The target was the response regulatory domain of TorR, the TorCAD operon transcriptional regulatory protein of Escherichia coli.

Target sequence: HIVIVEDEPVTQARLQSYFTQEGYTVSVTASGAGLREIMQNQSVDLILLDINLPDENGLMLTRALRERSTVGIILVTGRSDRIDRIVGLEMGADDYVTKPLELRELVVRVKNLL

Starting binder: SRLERVIRAERDYSQALPAAYRTARGFARIFREFVRENGASEARVEHFRRALGARVERVRARQERRFLREVQ

Predicted structure:
Amino acid sequence: HIVIVEDEPVTQARLQSYFTQEGYTVSVTASGAGLREIMQNQSVDLILLDINLPDENGLMLTRALRERSTVGIILVTGRSDRIDRIVGLEMGADDYVTKPLELRELVVRVKNLL
Amino acid sequence: SRLERVIRAERDYSQALPAAYRTARGFARIFREFVRENGASEARVEHFRRALGARVERVRARQERRFLREVQ
Repeated sequence: HIVIVEDEPVTQARLQSYFTQEGYTVSVTASGAGLREIMQNQSVDLILLDINLPDENGLMLTRALRERSTVGIILVTGRSDRIDRIVGLEMGADDYVTKPLELRELVVRVKNLL
Repeated sequence: SRLERVIRAERDYSQALPAAYRTARGFARIFREFVRENGASEARVEHFRRALGARVERVRARQERRFLREVQ
């Protein structure tokens, strides 16, 4: 079960479609609050988490998630900043990807973590 | 086809750990370059090393659990 946390609807729909076609069970949400609700009601194996969420900082959400579980976390960022990669790992992310998304690469990274 | 699933699971498990180490080496390279350009305290370095080790262990444990599930 993969959860996609992405507030942009077109990107969200593209990600949902691609991972569903790859055979994954996919849930989507636009916010950290939505993610927390999904996790309370269902088991989650991996989260694709956009750093830029409207309601909270994705890096801080990563830290909060890691304090409570070993769920797979891949951060999605608009920048390939070296410091964001380092901080993301330190907060508990397992990997990261930069926009614009290479969906072929992203599927490989997801397979490596599941 | 149970045998095929077991063979595939064993192959996947043996490949997943090297992939985890390759990703870890990538993070280590990025951090080393950051330290070369900007410096870092011993505490900063230790914090990074602990985070990297925890990441490797999470991936290893997940892959081990998957492998054991497939071979039962």

All structures and outcomes here are computed predictions, plausible but never checked by experiment.

## Candidate 1

H47K, R55N and R58Q changed the second helix of the starting binder, which had no reliable placement on the target. The candidate scored below that baseline and was dropped. It found no reliable placement either, so contacts could not explain the decline.

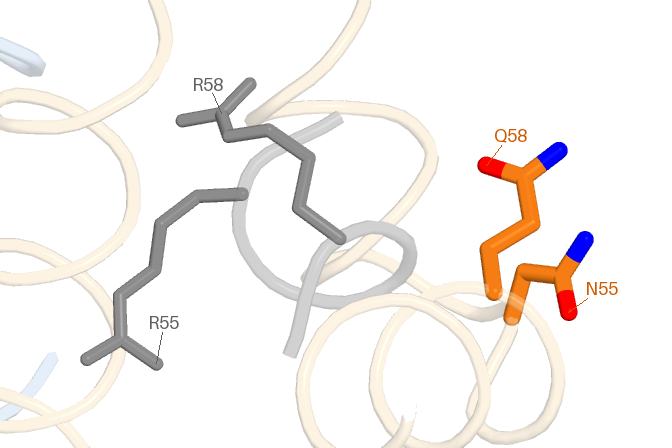
R58Q and R55N are shown with the old binder overlaid on the new pose, old side chains gray and new ones orange, with no target residue (blue in other close-ups) near enough to draw. These views use one predicted model apiece and draw its polar contacts as dashes; some don't hold up in repeat predictions, and the text doesn't count them.

## Candidate 2

F34Y in the first helix and R55M in the second replaced residues with no dependable contacts. The pair scored above the baseline and was kept. The binder now settled into place, with Tyr34 against target Ile83 and Ile86, and Met55 against target Leu89 and Asp94. Uncharged methionine probably suited this hydrophobic patch better than arginine, although the edits' effects were not separated.

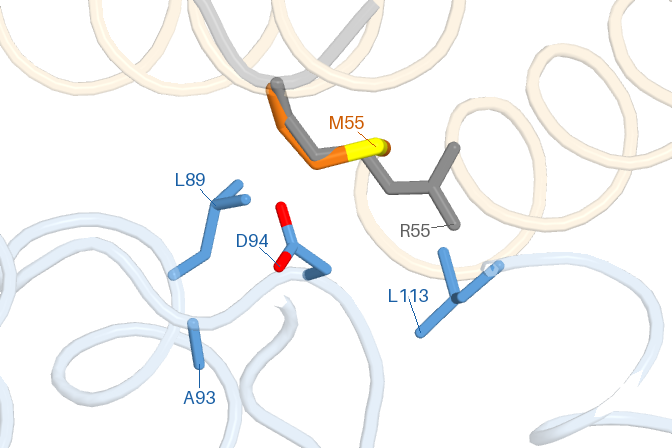
R55M is shown with target Leu89, Ala93, Asp94 and Leu113.

## Candidate 3

Y34Q replaced the ring lying on target Ile83 and Ile86, and L52F enlarged a second-helix residue touching target Leu89. Scoring below the baseline, this candidate was discarded. It no longer docked reliably, perhaps because glutamine covered the isoleucines poorly or phenylalanine crowded the interface.

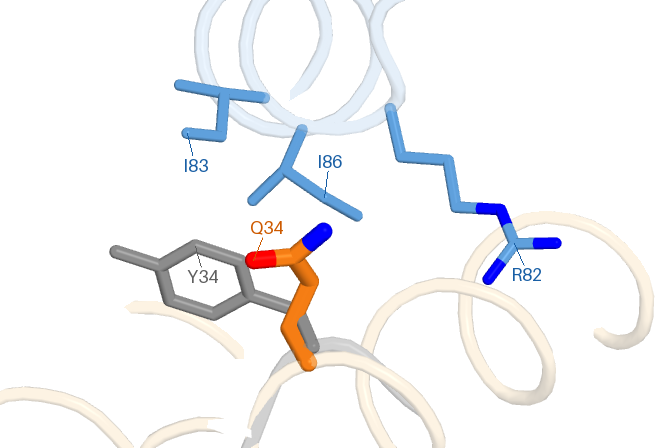
Y34Q appears beside target Arg82, Ile83 and Ile86.

## Candidate 4

S14A changed a first-helix residue with no lasting target contact, while A51S added a hydroxyl against target Leu89 and Glu90. The result scored about level with the baseline, which stayed. Ser51 kept both neighbours, suggesting that either small side chain fitted, and contacts elsewhere were both gained and lost.

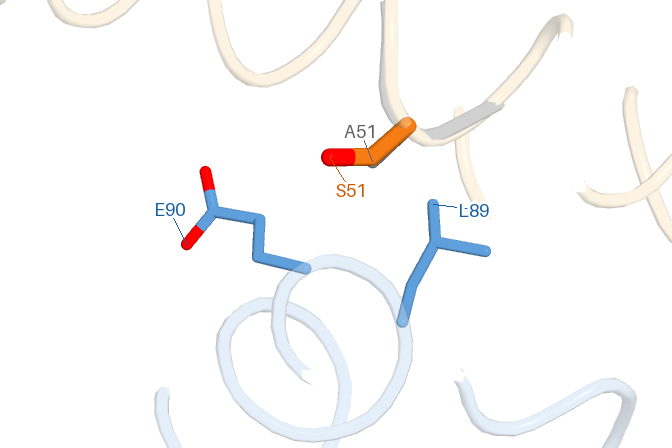
A51S is shown with target Leu89 and Glu90.

## Candidate 5

E10A, A16G and I30L all lay in the first helix. Glu10 had no regular partner, Ala16 grazed target Asn112, and Ile30 rested on target Arg82, Ile86 and Tyr96. The candidate scored much like the baseline and was not adopted. Gly16 still grazed Asn112, while Leu30 exchanged target Ile86 for Arg85, apparently rearranging the packing without improving it.

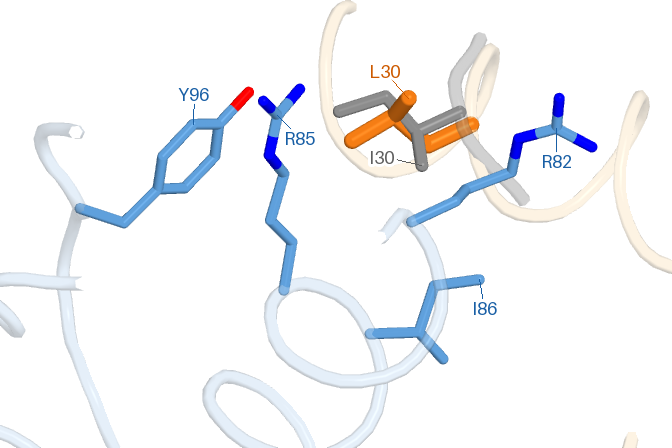
I30L appears among target Arg82, Arg85, Ile86 and Tyr96.

## Candidate 6

P18A was combined with I30L and A51S. Pro18 had no stable target contact, Ile30 touched target Arg82, Ile86 and Tyr96, and Ala51 touched target Leu89 and Glu90. This combination scored above the baseline and replaced it.

Leu30 added target Arg85, this time keeping Ile86, and Ser51 retained alanine's partners. Ala18 made no contact, but removing proline may have steadied the first helix. The other edits had brought no gain in earlier combinations, which fitted that idea without proving it.

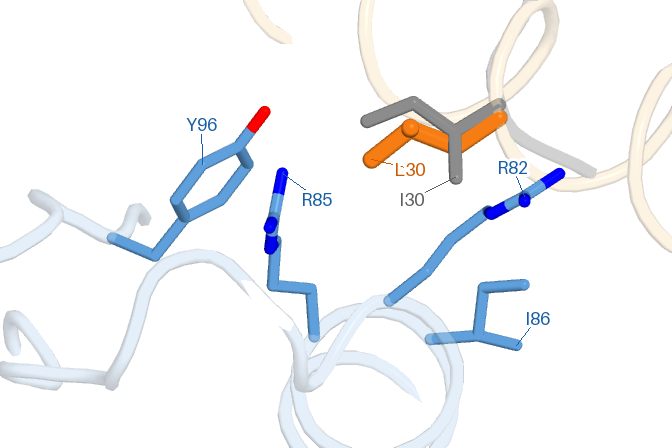
I30L is shown against target Arg82, Arg85, Ile86 and Tyr96.

## Candidate 7

V45I and V59R altered the second helix, where Val45 had no regular partner and Val59 only brushed target Leu113. Together they scored above the baseline and were carried forward.

Ile45 remained unengaged. Arg59 formed a salt bridge with target Asp95, hydrogen-bonded to the Asp94 backbone and lay against Asp94 and Leu113. Binder Thr23 and Gln63 also gained hydrogen bonds, to target Asp95 and the Leu113 backbone respectively. A long, positive side chain reaching the acidic pair was a plausible cause, though V59R was not tested alone.

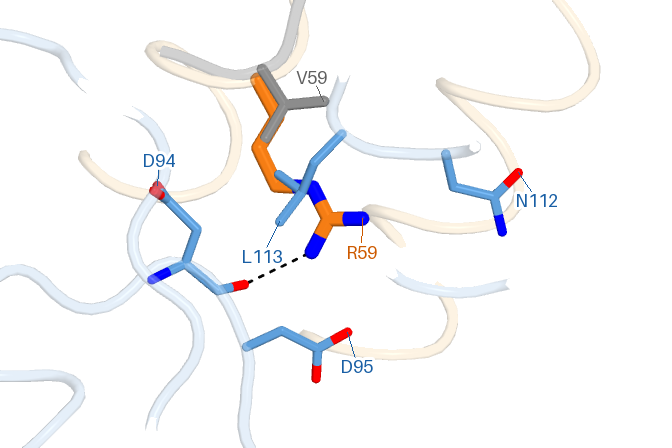
V59R appears with target Asp94, Asp95, Asn112 and Leu113.

## Candidate 8

A16G removed a methyl group resting on target Asn112, while R29Q and E64R changed residues without lasting target contacts. The candidate scored slightly above the baseline, and all three edits were kept. Gly16 only skimmed Asn112, and Gln29 and Arg64 found no partners. Binder Arg66 gained a hydrogen bond to the target Lys111 backbone, but the edited residues' own contacts did not explain the small gain.

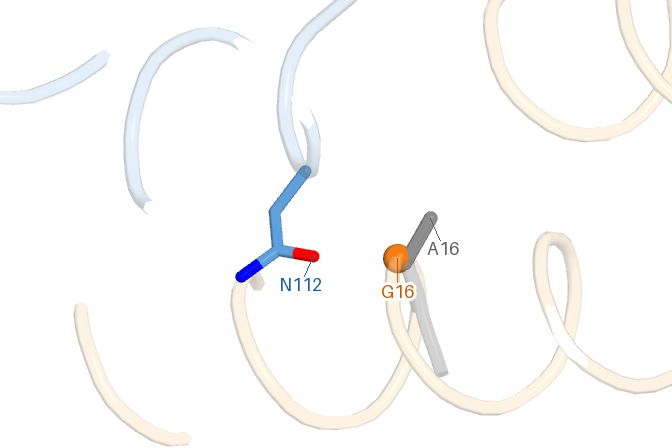
A16G is shown beside target Asn112.

## Candidate 9

F27Y, R44Y and R58L all changed interface residues. Phe27 lay on target Leu89 and Tyr96, and Arg44 paired with target Glu90. Arg58 formed a salt bridge with target Asp94 and hydrogen bonds to the Gly92 and Ala93 backbone, but sat near the target's positive Arg66. The candidate scored roughly even with the baseline and was set aside.

Tyr27 kept its neighbours, Tyr44 hydrogen-bonded to Glu90, and Leu58 leaned on target Arg66 and Thr70. Binder Arg62 took over both the Asp94 salt bridge and the nearby like charge, which may have preserved the balance.

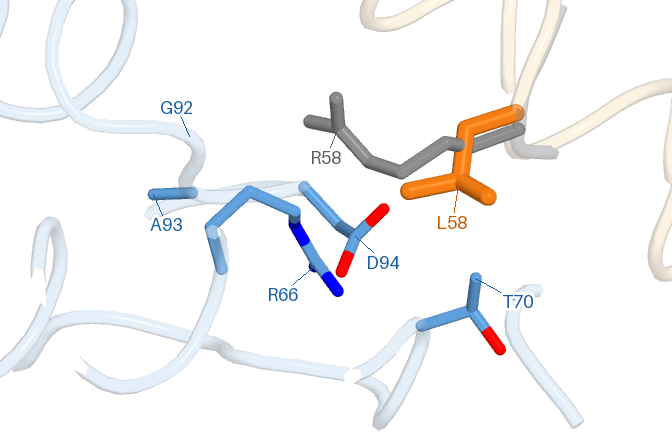
R58L appears with target Arg66, Thr70, Gly92, Ala93 and Asp94.

## Candidate 10

S14A, M55A and R59V each shortened a side chain. Ser14 had no regular partner, Met55 rested on target Leu89 and Asp94, and Arg59 engaged target Asp94, Asp95 and Leu113. This set scored far below the baseline and was rejected.

Ala55 and Val59 made only glancing contacts. The salt bridge to target Asp95 vanished, as did binder Thr23's hydrogen bond to it. Since S14A had been tolerated before, lost reach at positions 55 and 59 was the likelier cause.

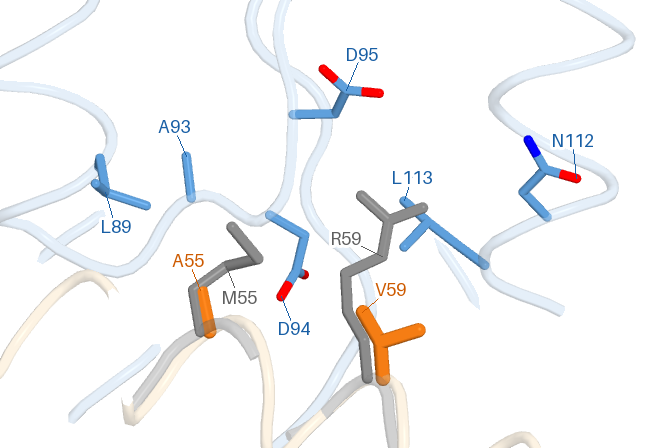
R59V and M55A are shown with target Leu89, Ala93, Asp94, Asp95, Asn112 and Leu113.

## Candidate 11

The edits were G16L, Y34M and L52M. Gly16 grazed target Asn112, Tyr34 covered target Ile83 and Ile86, and Leu52 touched target Leu89. The baseline stood, as the candidate scored far below it.

Leu16 pressed against Asn112, but Met34 missed Ile83, Met52 scarcely reached Leu89, and binder Thr23 lost target Asp95. Flexible methionines may have covered the hydrophobic patch less well, or bulk at position 16 may have shifted the helix.

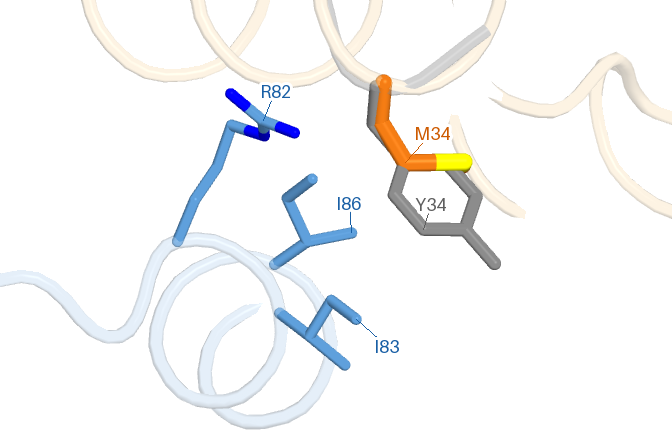
Y34M appears beside target Arg82, Ile83 and Ile86.

## Candidate 12

V6I and Y21A changed first-helix residues with no persistent target contact. They scored about the same as the baseline and were not retained. Neither new residue engaged the target. The hydrogen bond from binder Thr23 to target Asp95 and the salt bridge from binder Glu37 to target Arg82 disappeared, suggesting that neither was essential.

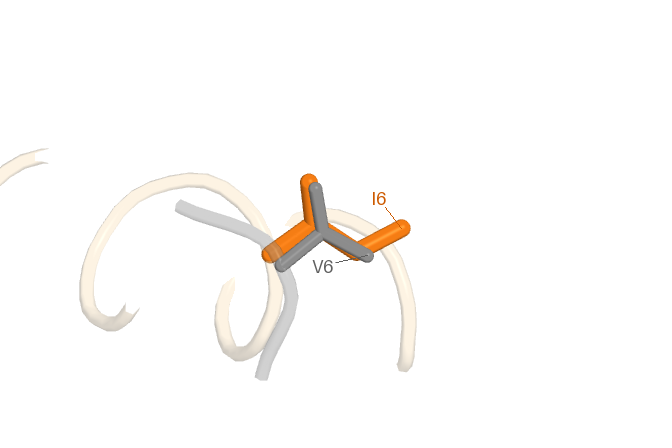
V6I is shown with no target residue near enough to draw.

## Candidate 13

R32L changed a first-helix residue without a target partner, S51A one touching target Leu89 and Glu90, and M55R one touching target Leu89 and Asp94. The result scored far below the baseline and was dropped. The binder lost its reliable placement. Ala51 had been compatible with docking earlier, whereas Arg55 had belonged to the unsettled starting design. Returning a charge beside Leu89 was therefore the main suspect, although R32L could have contributed.

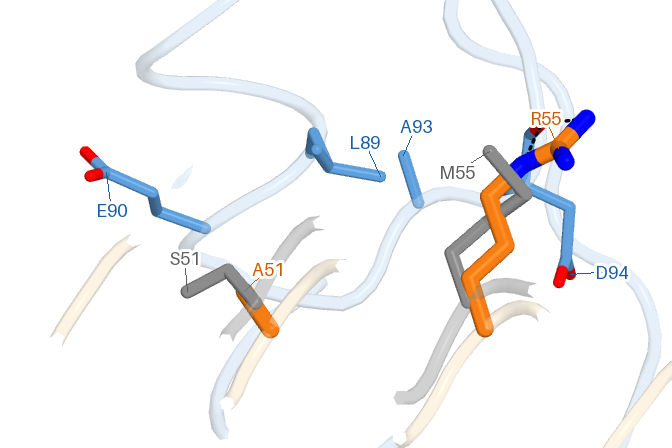
M55R and S51A appear with target Leu89, Glu90, Ala93 and Asp94.

## Candidate 14

Q15T and Q63S shortened a glutamine in each helix. Gln15 brushed target Asn112, and Gln63 hydrogen-bonded to the backbone of target Asn112 and Leu113. The pair scored below the baseline and was not kept. Thr15 still brushed Asn112, but Ser63 lost contact, probably because serine was too short to span the gap. Binder Thr23 also lost its hydrogen bond to target Asp95.

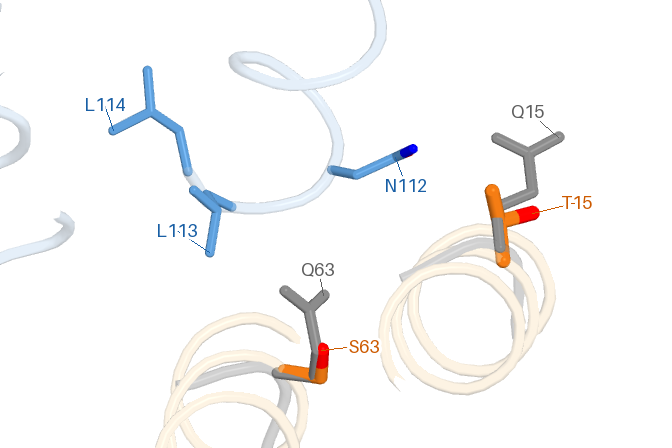
Q63S and Q15T are shown with target Asn112, Leu113 and Leu114.

## Candidate 15

T23N replaced a threonine that touched and hydrogen-bonded to target Asp95, while Q63I removed the amide bonded to the target Asn112 and Leu113 backbone. Scoring far below the baseline, the candidate was discarded.

Asn23 kept the hydrogen bond without the packing, and Ile63, whose side chain cannot hydrogen-bond, found no partner. Binder Leu30, Ser51 and Met55 lost touch with target Ile86, Leu89 and Asp94 respectively, suggesting a wider loosening from either or both edits.

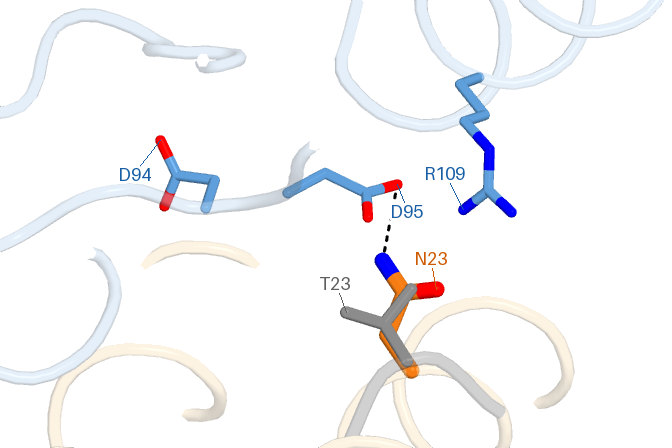
T23N appears with target Asp94, Asp95 and Arg109.

## The final design and what the target favored

Candidate 8 was the best overall, carrying A16G, P18A, R29Q, I30L, F34Y, V45I, A51S, R55M, V59R and E64R. It scored far above the start, though its predicted interface was only moderately confident.

Final sequence: SRLERVIRAERDYSQGLAAAYRTARGFAQLFREYVRENGASEARIEHFRRSLGAMVERRRARQRRRFLREVQ

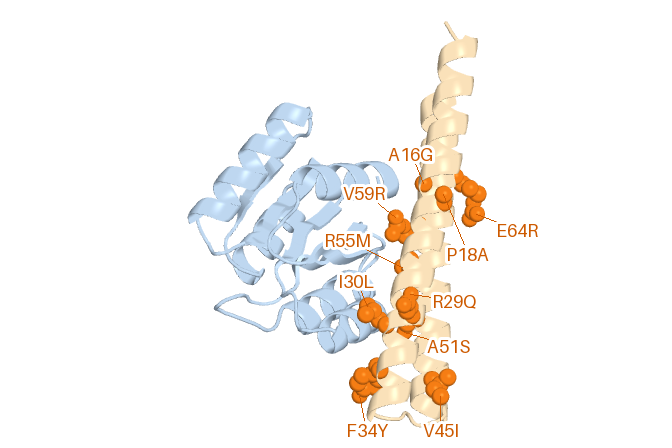
The final complex is shown with the target pale blue, the binder pale orange and side chains that differ from the start as orange spheres.

The predictions favored hydrophobic cover over target Ile83, Ile86, Leu89 and Tyr96. The binder supplied it through aromatic Phe27, Phe31, Tyr34 and Phe48 and aliphatic Leu30, Leu52 and Met55, with a small residue at position 51.

Around that patch, they favored long, charged or polar side chains: binder Arg59 at target Asp94 and Asp95, and binder Arg62, Gln63 and Arg66 along the target backbone from Lys111 to Leu114. Binder Arg44 and Arg58 were replaceable in a candidate where other residues took up their acidic partners.

Because edits came in groups, single-position lessons remained inferences. On that basis, the predictions argued against a charged or tiny residue at binder position 55, shortening Arg59, replacing Gln63 with serine or isoleucine, and changing Tyr34 and Leu52 together.